Designing a minibinder against the ribonuclease P protein

The chemical problem at this site on the ribonuclease P protein component from Eubacteriales is its mixed character. Lysines and arginines surround a strand surface of small residues and aromatic rings, so a binder has to bury nonpolar atoms while accommodating flexible positive charges. Every structure and binding effect here was computed, not measured.

Target sequence: MKRFPSVKKSADYQRAYQRGKSRANACLAVYVFPNGMEGNRLGISCSKKIGNSVVRHSLARKLREIFRRNKNLKQGLDIIVVVRKASASADYRKIERAYLELCSRHHILEEEETDGAMAEF

Starting binder, 70 residues: EDFFDEMVYYIIEAAFEELGDAGDFDINQNFVRREDDDGNSYYYATVTIEVDGNTYGPFEFKFYYDDDDQ

Co-folded model of the target and the binder:
């Protein structure tokens, strides 16, 4: 059974906010904190000021998909994404670009985009 | 938790409002639980922001609990 790796405890969100590294752009703020586990977890913080529950759930679904599809990151991190007001009117690709930009600025992107070993000889 | 979601949102939006449309922020925040003279609990937040090698703040905030006295 595959479970989405979520940050669930409020204490883990609070730890990331208080002790983690934080970077922000127009759409998002991203907090990163080492979690002592093998893999990454995603936490989503979305104020009620962003929109109604339909809007907030749509944004959460987009962020979960973005996280799932972008696996070339350093591992063992809690990644907390705080949604800013501008994201309420942003499409998936704009949010994905904003997420990846902040991952880059956190220096957590891995350069594993090689096509693998070339055994042509 | 809803309370911290709203607090963090407010802090981030306030930081951008104070510093204009700057793109990249480093935000350092510290929360300490305190009580006022009437015994009401709140979080005291201090926030510093780093932009382009400059440090701004500390900015101070008080965030009172809504209706769930812990």
């Amino acid at each position: 059974m595959k479970r989405f790796p979520s940050v669930k405890k409020s204490a883990d969100y609070q730890r990331a906010y208080q002790r983690g590294k934080s970077r922000a752009n127009a759409c998002l703020a991203v907090y990163v904190f080492p979690n002592g586990m093998e893999g990454n977890r995603l936490g989503i913080s979305c104020s009620k000021k962003i929109g109604n529950s339909v809007v907030r759930h749509s944004l959460a679904r987009k962020l979960r998909e973005i996280f799932r599809r972008n696996k070339n990151l350093k591992q063992g991190l809690d990644i907390i994404v705080v949604v800013r007001k501008a994201s309420a009117s942003a499409d998936y690709r704009k949010i994905e670009r904003a997420y990846l930009e902040l991952c880059s600025r956190h220096h957590i992107l891995e350069e594993e985009e090689t096509d693998g070993a070339m055994a042509e000889f | 938790e809803d309370f911290f979601d709203e607090m963090v949102y407010y802090i981030i939006e306030a930081a951008f409002e104070e510093l204009g449309d700057a793109g990249d922020f480093d935000i350092n925040q510290n929360f300490v639980r305190r009580e006022d003279d009437d015994g009401n609990s709140y979080y005291y937040a201090t926030v510093t922001i780093e932009v382009d090698g400059n440090t701004y703040g500390p900015f101070e905030f008080k965030f009172y609990y809504d209706d769930d006295d812990q």

The starting design laid its first helix across the target's Y17, V82, S47 and R84. The following loop and first strand ran past the target's S22 to A24 and reached Q18.

Trial 1. Carrying V8M, A22N and Q29L, the binder was predicted to bind about as before. Its M8 kept the target's Y17 and Y31 but lost V82, while L29 packed on target Y31 without the glutamine's hydrogen bond. Binder position 22 made no lasting contact. The starting design remained the current lead.

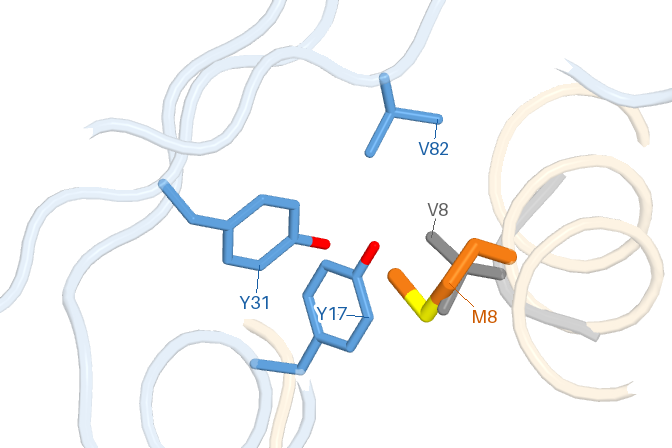
V8M beside target Y17, Y31 and V82, with the old side chain gray, the new one orange and target residues blue. Here and below, any dashes link polar atoms that lie close in one sampled model; the description keeps to bonds found in a majority of the models.

Trial 2. Following Y9D and A14V, predicted binding was weaker, and the complex could not be placed reliably. Binder Y9 had lain against target S47, K49 and I50, whereas A14 had no steady partner. Losing the ring was the likelier cause, even with a target lysine nearby to suit aspartate.

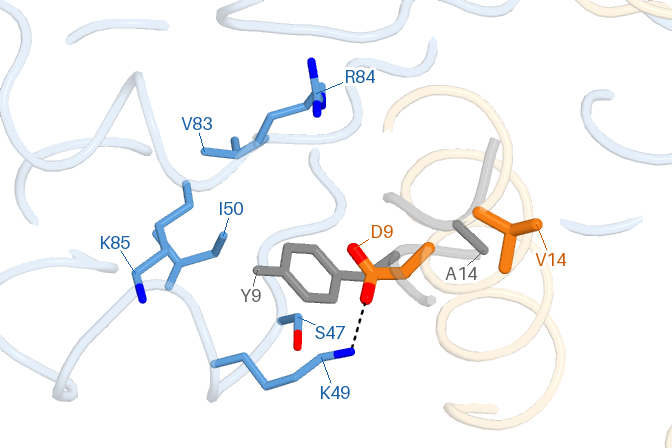
Y9D and A14V with target S47, K49, I50 and R84.

Trial 3. Engineered into the current lead, Y9F, E13A and F31H greatly loosened predicted binding. The swaps removed the binder's Y9 hydroxyl, its salt bridge to target R84 and the phenyl ring against target Q18. With no trustworthy pose, I could not separate their effects.

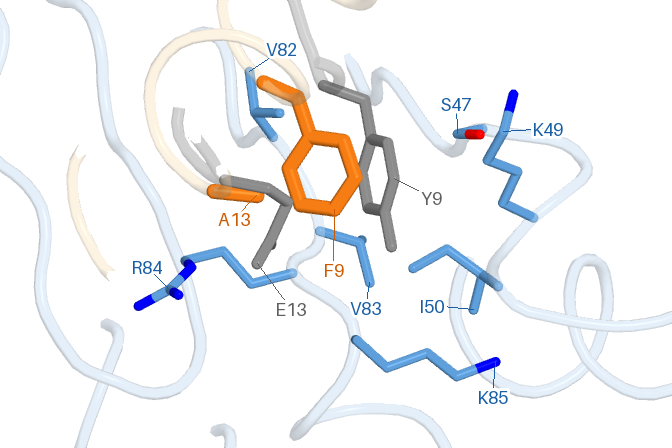
Y9F and E13A, laid onto the earlier pose, with target S47, K49, I50 and R84.

Trial 4. When introduced together, D5V, Y9F and Q29R severely impaired modelled binding, leaving the pose uncertain. Valine could not reproduce binder D5's hydrogen bond to target S45, and arginine brought positive charge toward a basic surface. Y9F was also a suspect, being shared with trial 3.

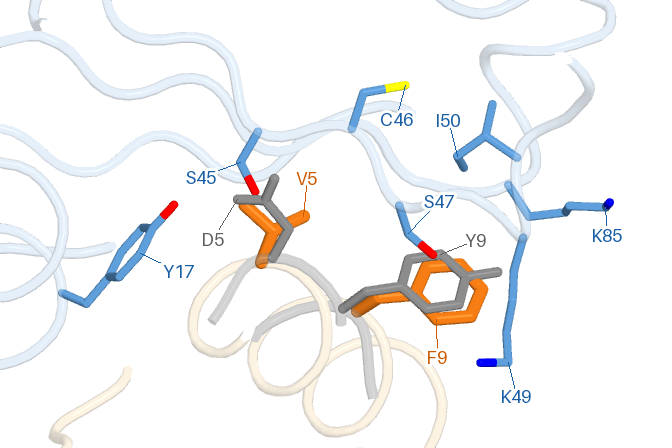
Y9F and D5V, laid onto the earlier pose, with target S45, S47, K49 and I50.

Trial 5. With E6R, E13N and F25D installed, the design was predicted to be a far inferior binder, with no dependable placement. Binder E6 had hydrogen-bonded to target S47 and the K48 backbone, E13 had paired with target R84, and F25's backbone had bonded to target A24. Removing both helix acids plausibly cost the most.

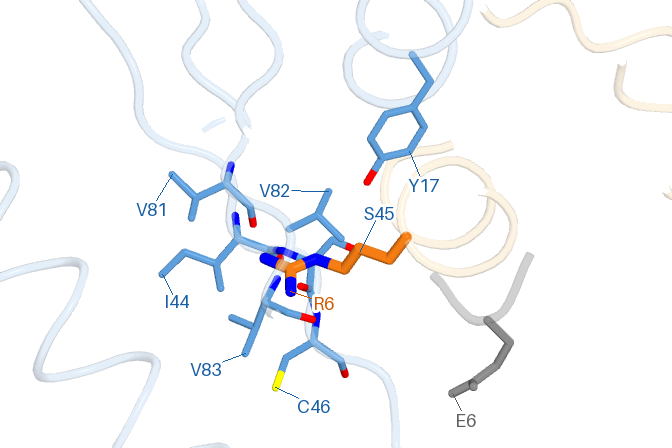
E6R, laid onto the earlier pose, with target Y17, S45, C46 and V82.

Trial 6. For E1D, E6D and I12V, predicted binding stayed about level, and the swaps were not kept. Binder D6 still hydrogen-bonded to target S47, though it no longer reached K48. V12 held target A29 and R84 but lost V82, and residue 1 remained peripheral. Shortening was apparently tolerable when the chemistry was preserved.

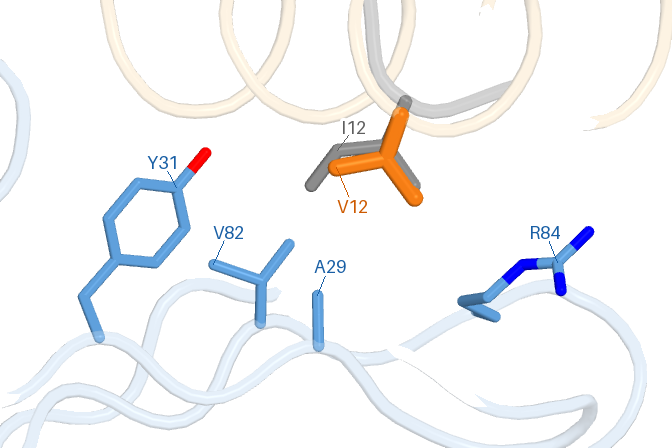
I12V with target A29, Y31, V82 and R84.

Trial 7. Bearing E13I, F16Y and F31H, the binder was expected to bind much less readily, and no convincing complex emerged. Binder F16 had rested on target A24, N25 and R84, where an added hydroxyl might fit poorly. The swaps also removed E13's salt bridge to target R84 and repeated F31H, both features of trial 3.

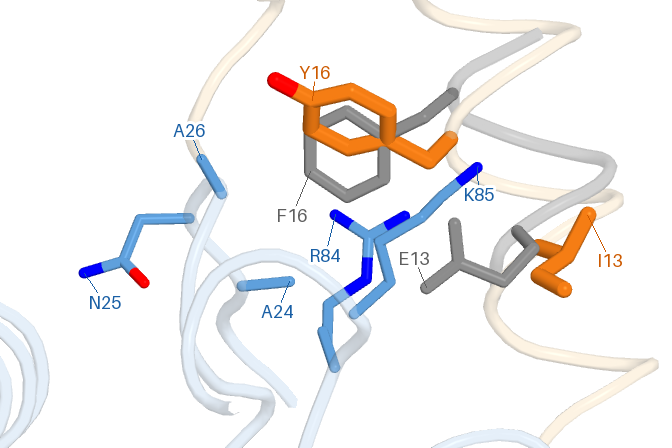
F16Y and E13I with target A24, N25 and R84.

Trial 8. After E1Q, I12T and D26E, modelled binding was about as strong as before, so the current lead stood. Binder T12 kept only target R84, while E26 preserved the salt bridge to target R23 and Q1 settled against target Y13. Position 12 seemed able to spare some nonpolar contact in this setting.

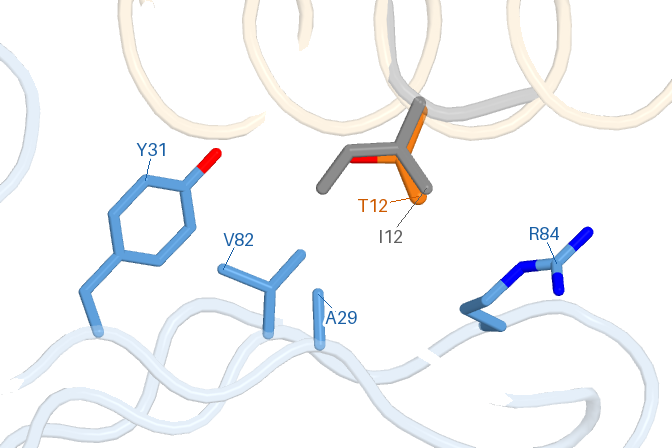
I12T with target A29, V82 and R84.

Trial 9. Built into the current lead, D26L and I27L roughly preserved predicted binding and were not adopted. Binder L26 gave up the salt bridge to target R23 and only grazed that region, while L27 still packed on target S22. That charge pair appeared dispensable here.

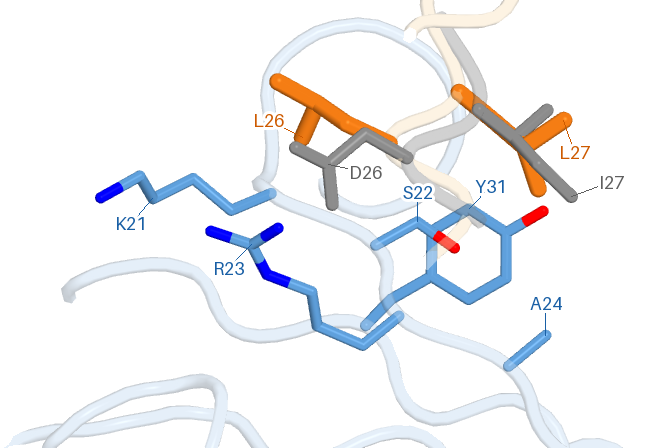
I27L and D26L with target K21, S22 and R23.

Trial 10. Introducing V8K, D24Q and F25W sharply impaired predicted binding and left the arrangement unresolved. Lysine put a charge where binder V8 had nestled among target Y17, Y31 and V82, probably an expensive burial. D24Q also removed a salt bridge to target R105, and F25W added bulk next door.

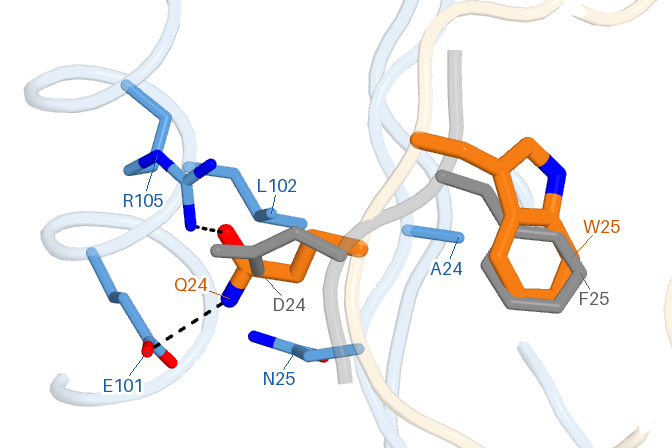
D24Q and F25W with target A24, E101 and R105.

Trial 11. With D2R and F16W in place, the design was predicted to be a roughly equivalent binder, and the current lead was retained. Binder R2 lost the salt bridge to target K48, suggesting that this terminal pair mattered little. W16 kept target N25 and R84 and exchanged A24 for A26, so a larger ring could be accommodated.

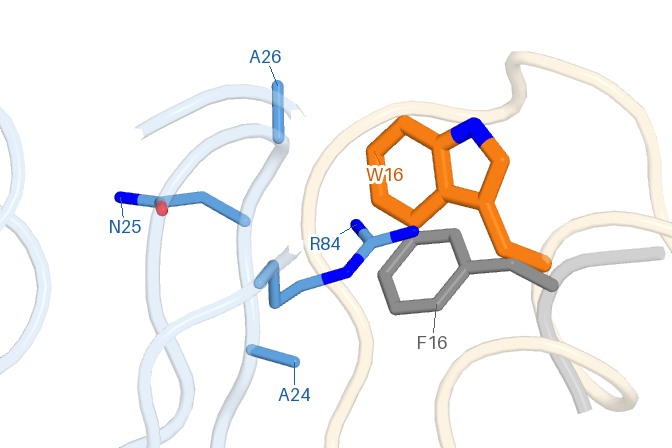
F16W with target A24, N25, A26 and R84.

Trial 12. For F25I and Q29L, predicted binding improved greatly, and this became the current lead. Binder position 25 gave up its backbone hydrogen bond to target A24. Position 29 left target Y31 to pack on Y17 and form backbone hydrogen bonds with Y17 and Q18. Binder D24 gained a salt bridge to target R23, while D26 turned to target K21 and S22.

I inferred that the loop and strand had reseated. Q29L had not done this in trial 1, so the shift may have needed F25I or the pair together.

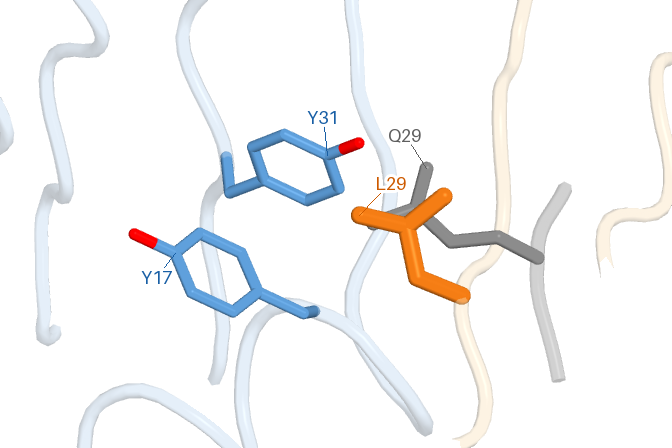
Q29L with target Y17 and Y31.

Trial 13. Carrying E6I and L29E, the binder was predicted to bind far less readily than the current lead. Its I6 lost the hydrogen bonds to target S47 and K48. E29 returned to target Y31, as the original glutamine had sat, and binder I25 and D26 resumed earlier contacts. A polar residue 29 seemed to favor the old seating, though E6I could share the blame.

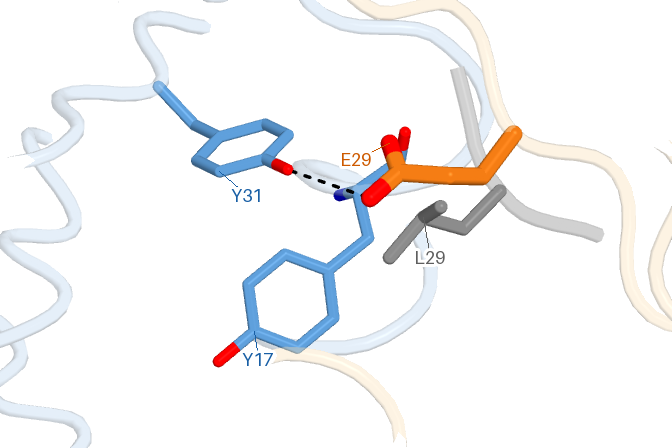
L29E with target Y17 and Y31.

Trial 14. Following D24R and D26S, computed binding was weaker. Binder R24 replaced salt bridges to target R23 and R105 with a like charge beside R23, a likely penalty. S26 kept the hydrogen bond to the target's S22 backbone but lost its side chain and the packing on K21.

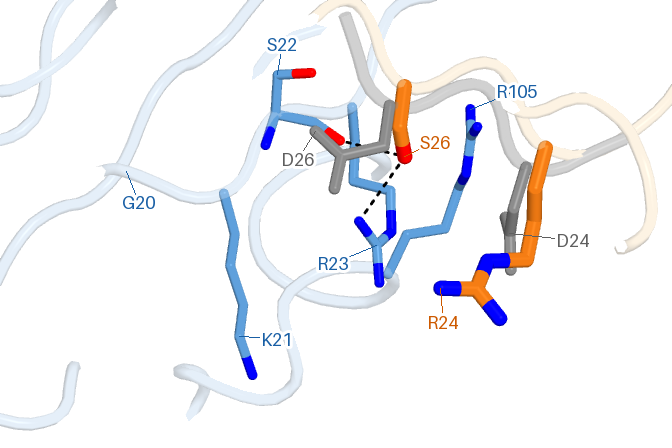
D26S and D24R with target K21, S22, R23 and R105.

Trial 15. Added to the current lead, I12T, D26E and N30L loosened predicted binding. Binder T12 left target A29 and V82 for R84, E26 left target K21 and S22 for R23, and L30 lost the hydrogen bond to target Q18. I12T and D26E had been tolerated in trial 8, so either N30L was responsible or the reseated strand was more demanding.

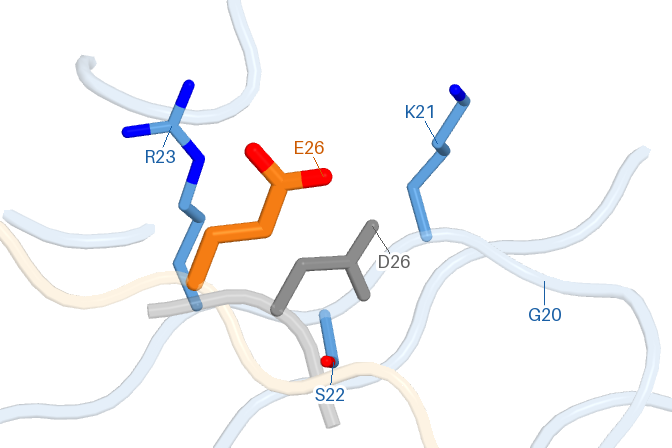
D26E with target K21, S22 and R23.

Trial 16. When introduced, E1R, F4L and N30E impaired modelled binding. Binder R1 gained hydrogen bonds to target Y13 and the I44 backbone, and L4 spread from target Q14 onto Y13 and Y17. However, E30 lost target Q18, and binder D24 lost target R23. Those losses apparently outweighed the new contacts near the terminus.

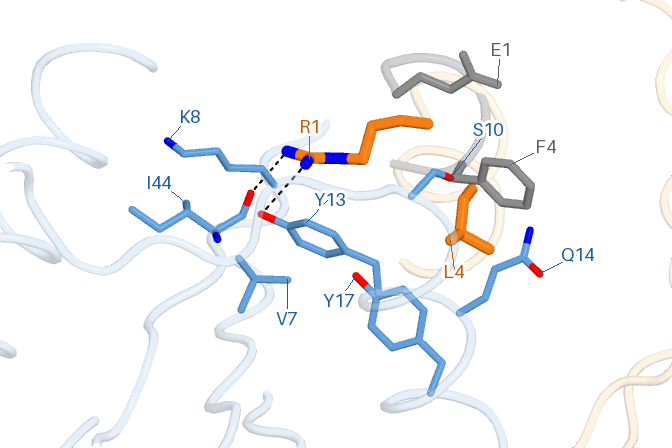
F4L and E1R with target Y13, Q14, Y17 and I44.

Trial 17. With A22N, V32E and F61L installed, the design was predicted to be a superior binder and became the current lead. None of these positions held steady contact with the target, but binder N28 gained hydrogen bonds to the backbone of target Y17 and Q18. The effect was presumably indirect, and the contacts did not reveal which swap produced it.

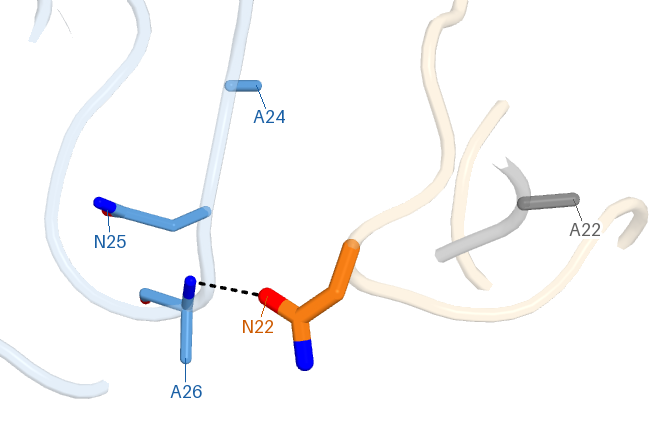
A22N, with the old binder laid onto the new pose, near target A24, N25 and A26.

Trial 18. For D24E and N30S, predicted binding deteriorated. Binder E24 kept the salt bridges to target R23 and R105 but stopped packing on R23. S30 touched target Q18 without hydrogen-bonding, and binder N28 lost its bond to that residue's backbone. As in trials 15 and 16, replacing N30 coincided with a weaker hold on Q18.

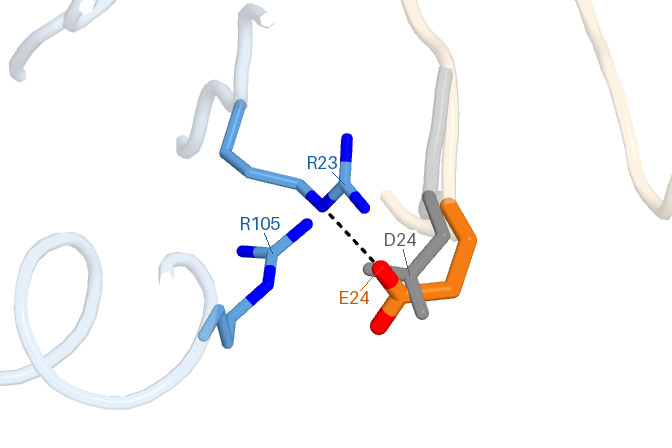
D24E with target R23 and R105.

Trial 19. Bearing D2S, V8M and Y9F, the binder was expected to bind much less readily. Its position 2 had no steady partner, M8 added target Y31, and F9 kept target S47, K49 and I50 while trading R84 for K85. Farther away, binder D24 lost target R23, and D26 lost its hydrogen bonds to target S22. Y9F's recurrence made it my main suspect, although the local contacts hardly explained so large a drop.

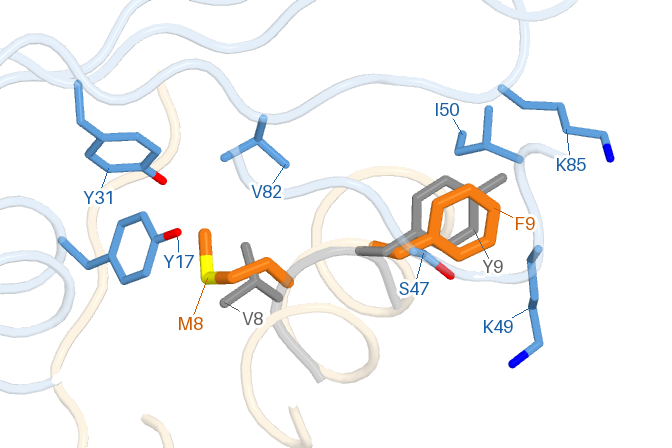
Y9F and V8M with target Y17, Y31, K49, I50 and V82.

The best design came from trial 17 and carried A22N, F25I, Q29L, V32E and F61L. It was predicted to bind far better than the start, with a confidently modelled interface.

Final binder: EDFFDEMVYYIIEAAFEELGDNGDIDINLNFERREDDDGNSYYYATVTIEVDGNTYGPFELKFYYDDDDQ

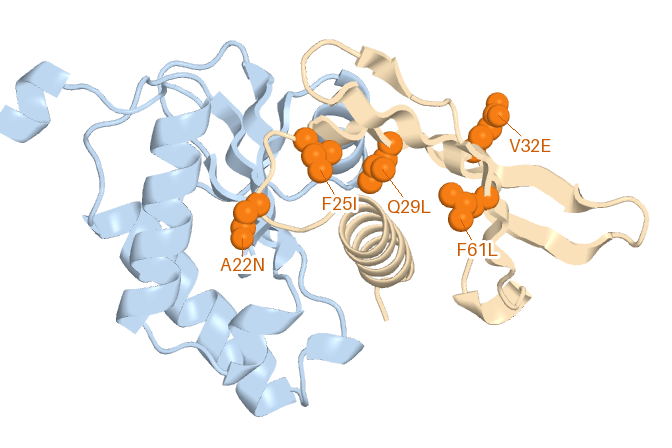
The final complex, with the target pale blue, the binder pale orange and side chains differing from the start as orange spheres.

Since swaps always came in groups, the preferences at individual positions were inferences. On the binder's helix, the predictions favored acids at 5 and 6 for target S45 and S47, and glutamate at 13 for target R84. They favored a nonpolar residue at 8 against target Y17 and V82, tyrosine at 9 against target K49 and I50, and an aromatic ring at 16 beside target R84. Binder position 12 tolerated smaller side chains, at least in the starting design.

In the binder's loop and strand, the predictions favored isoleucine at 25 together with leucine at 29, which packed on target Y17. Aspartate suited position 24 between target R23 and R105, and position 26 beside target S22. Asparagines at 28 and 30 supplied hydrogen bonds around target Q18.

The changes to avoid, by these predictions, were positive charge at binder positions 6, 8, 24 or 29, loss of the acid at 6 or 13, and replacement of Y9, even by phenylalanine. Once the strand had reseated, the predictions also disfavored glutamate at 29 and every replacement tried for N30.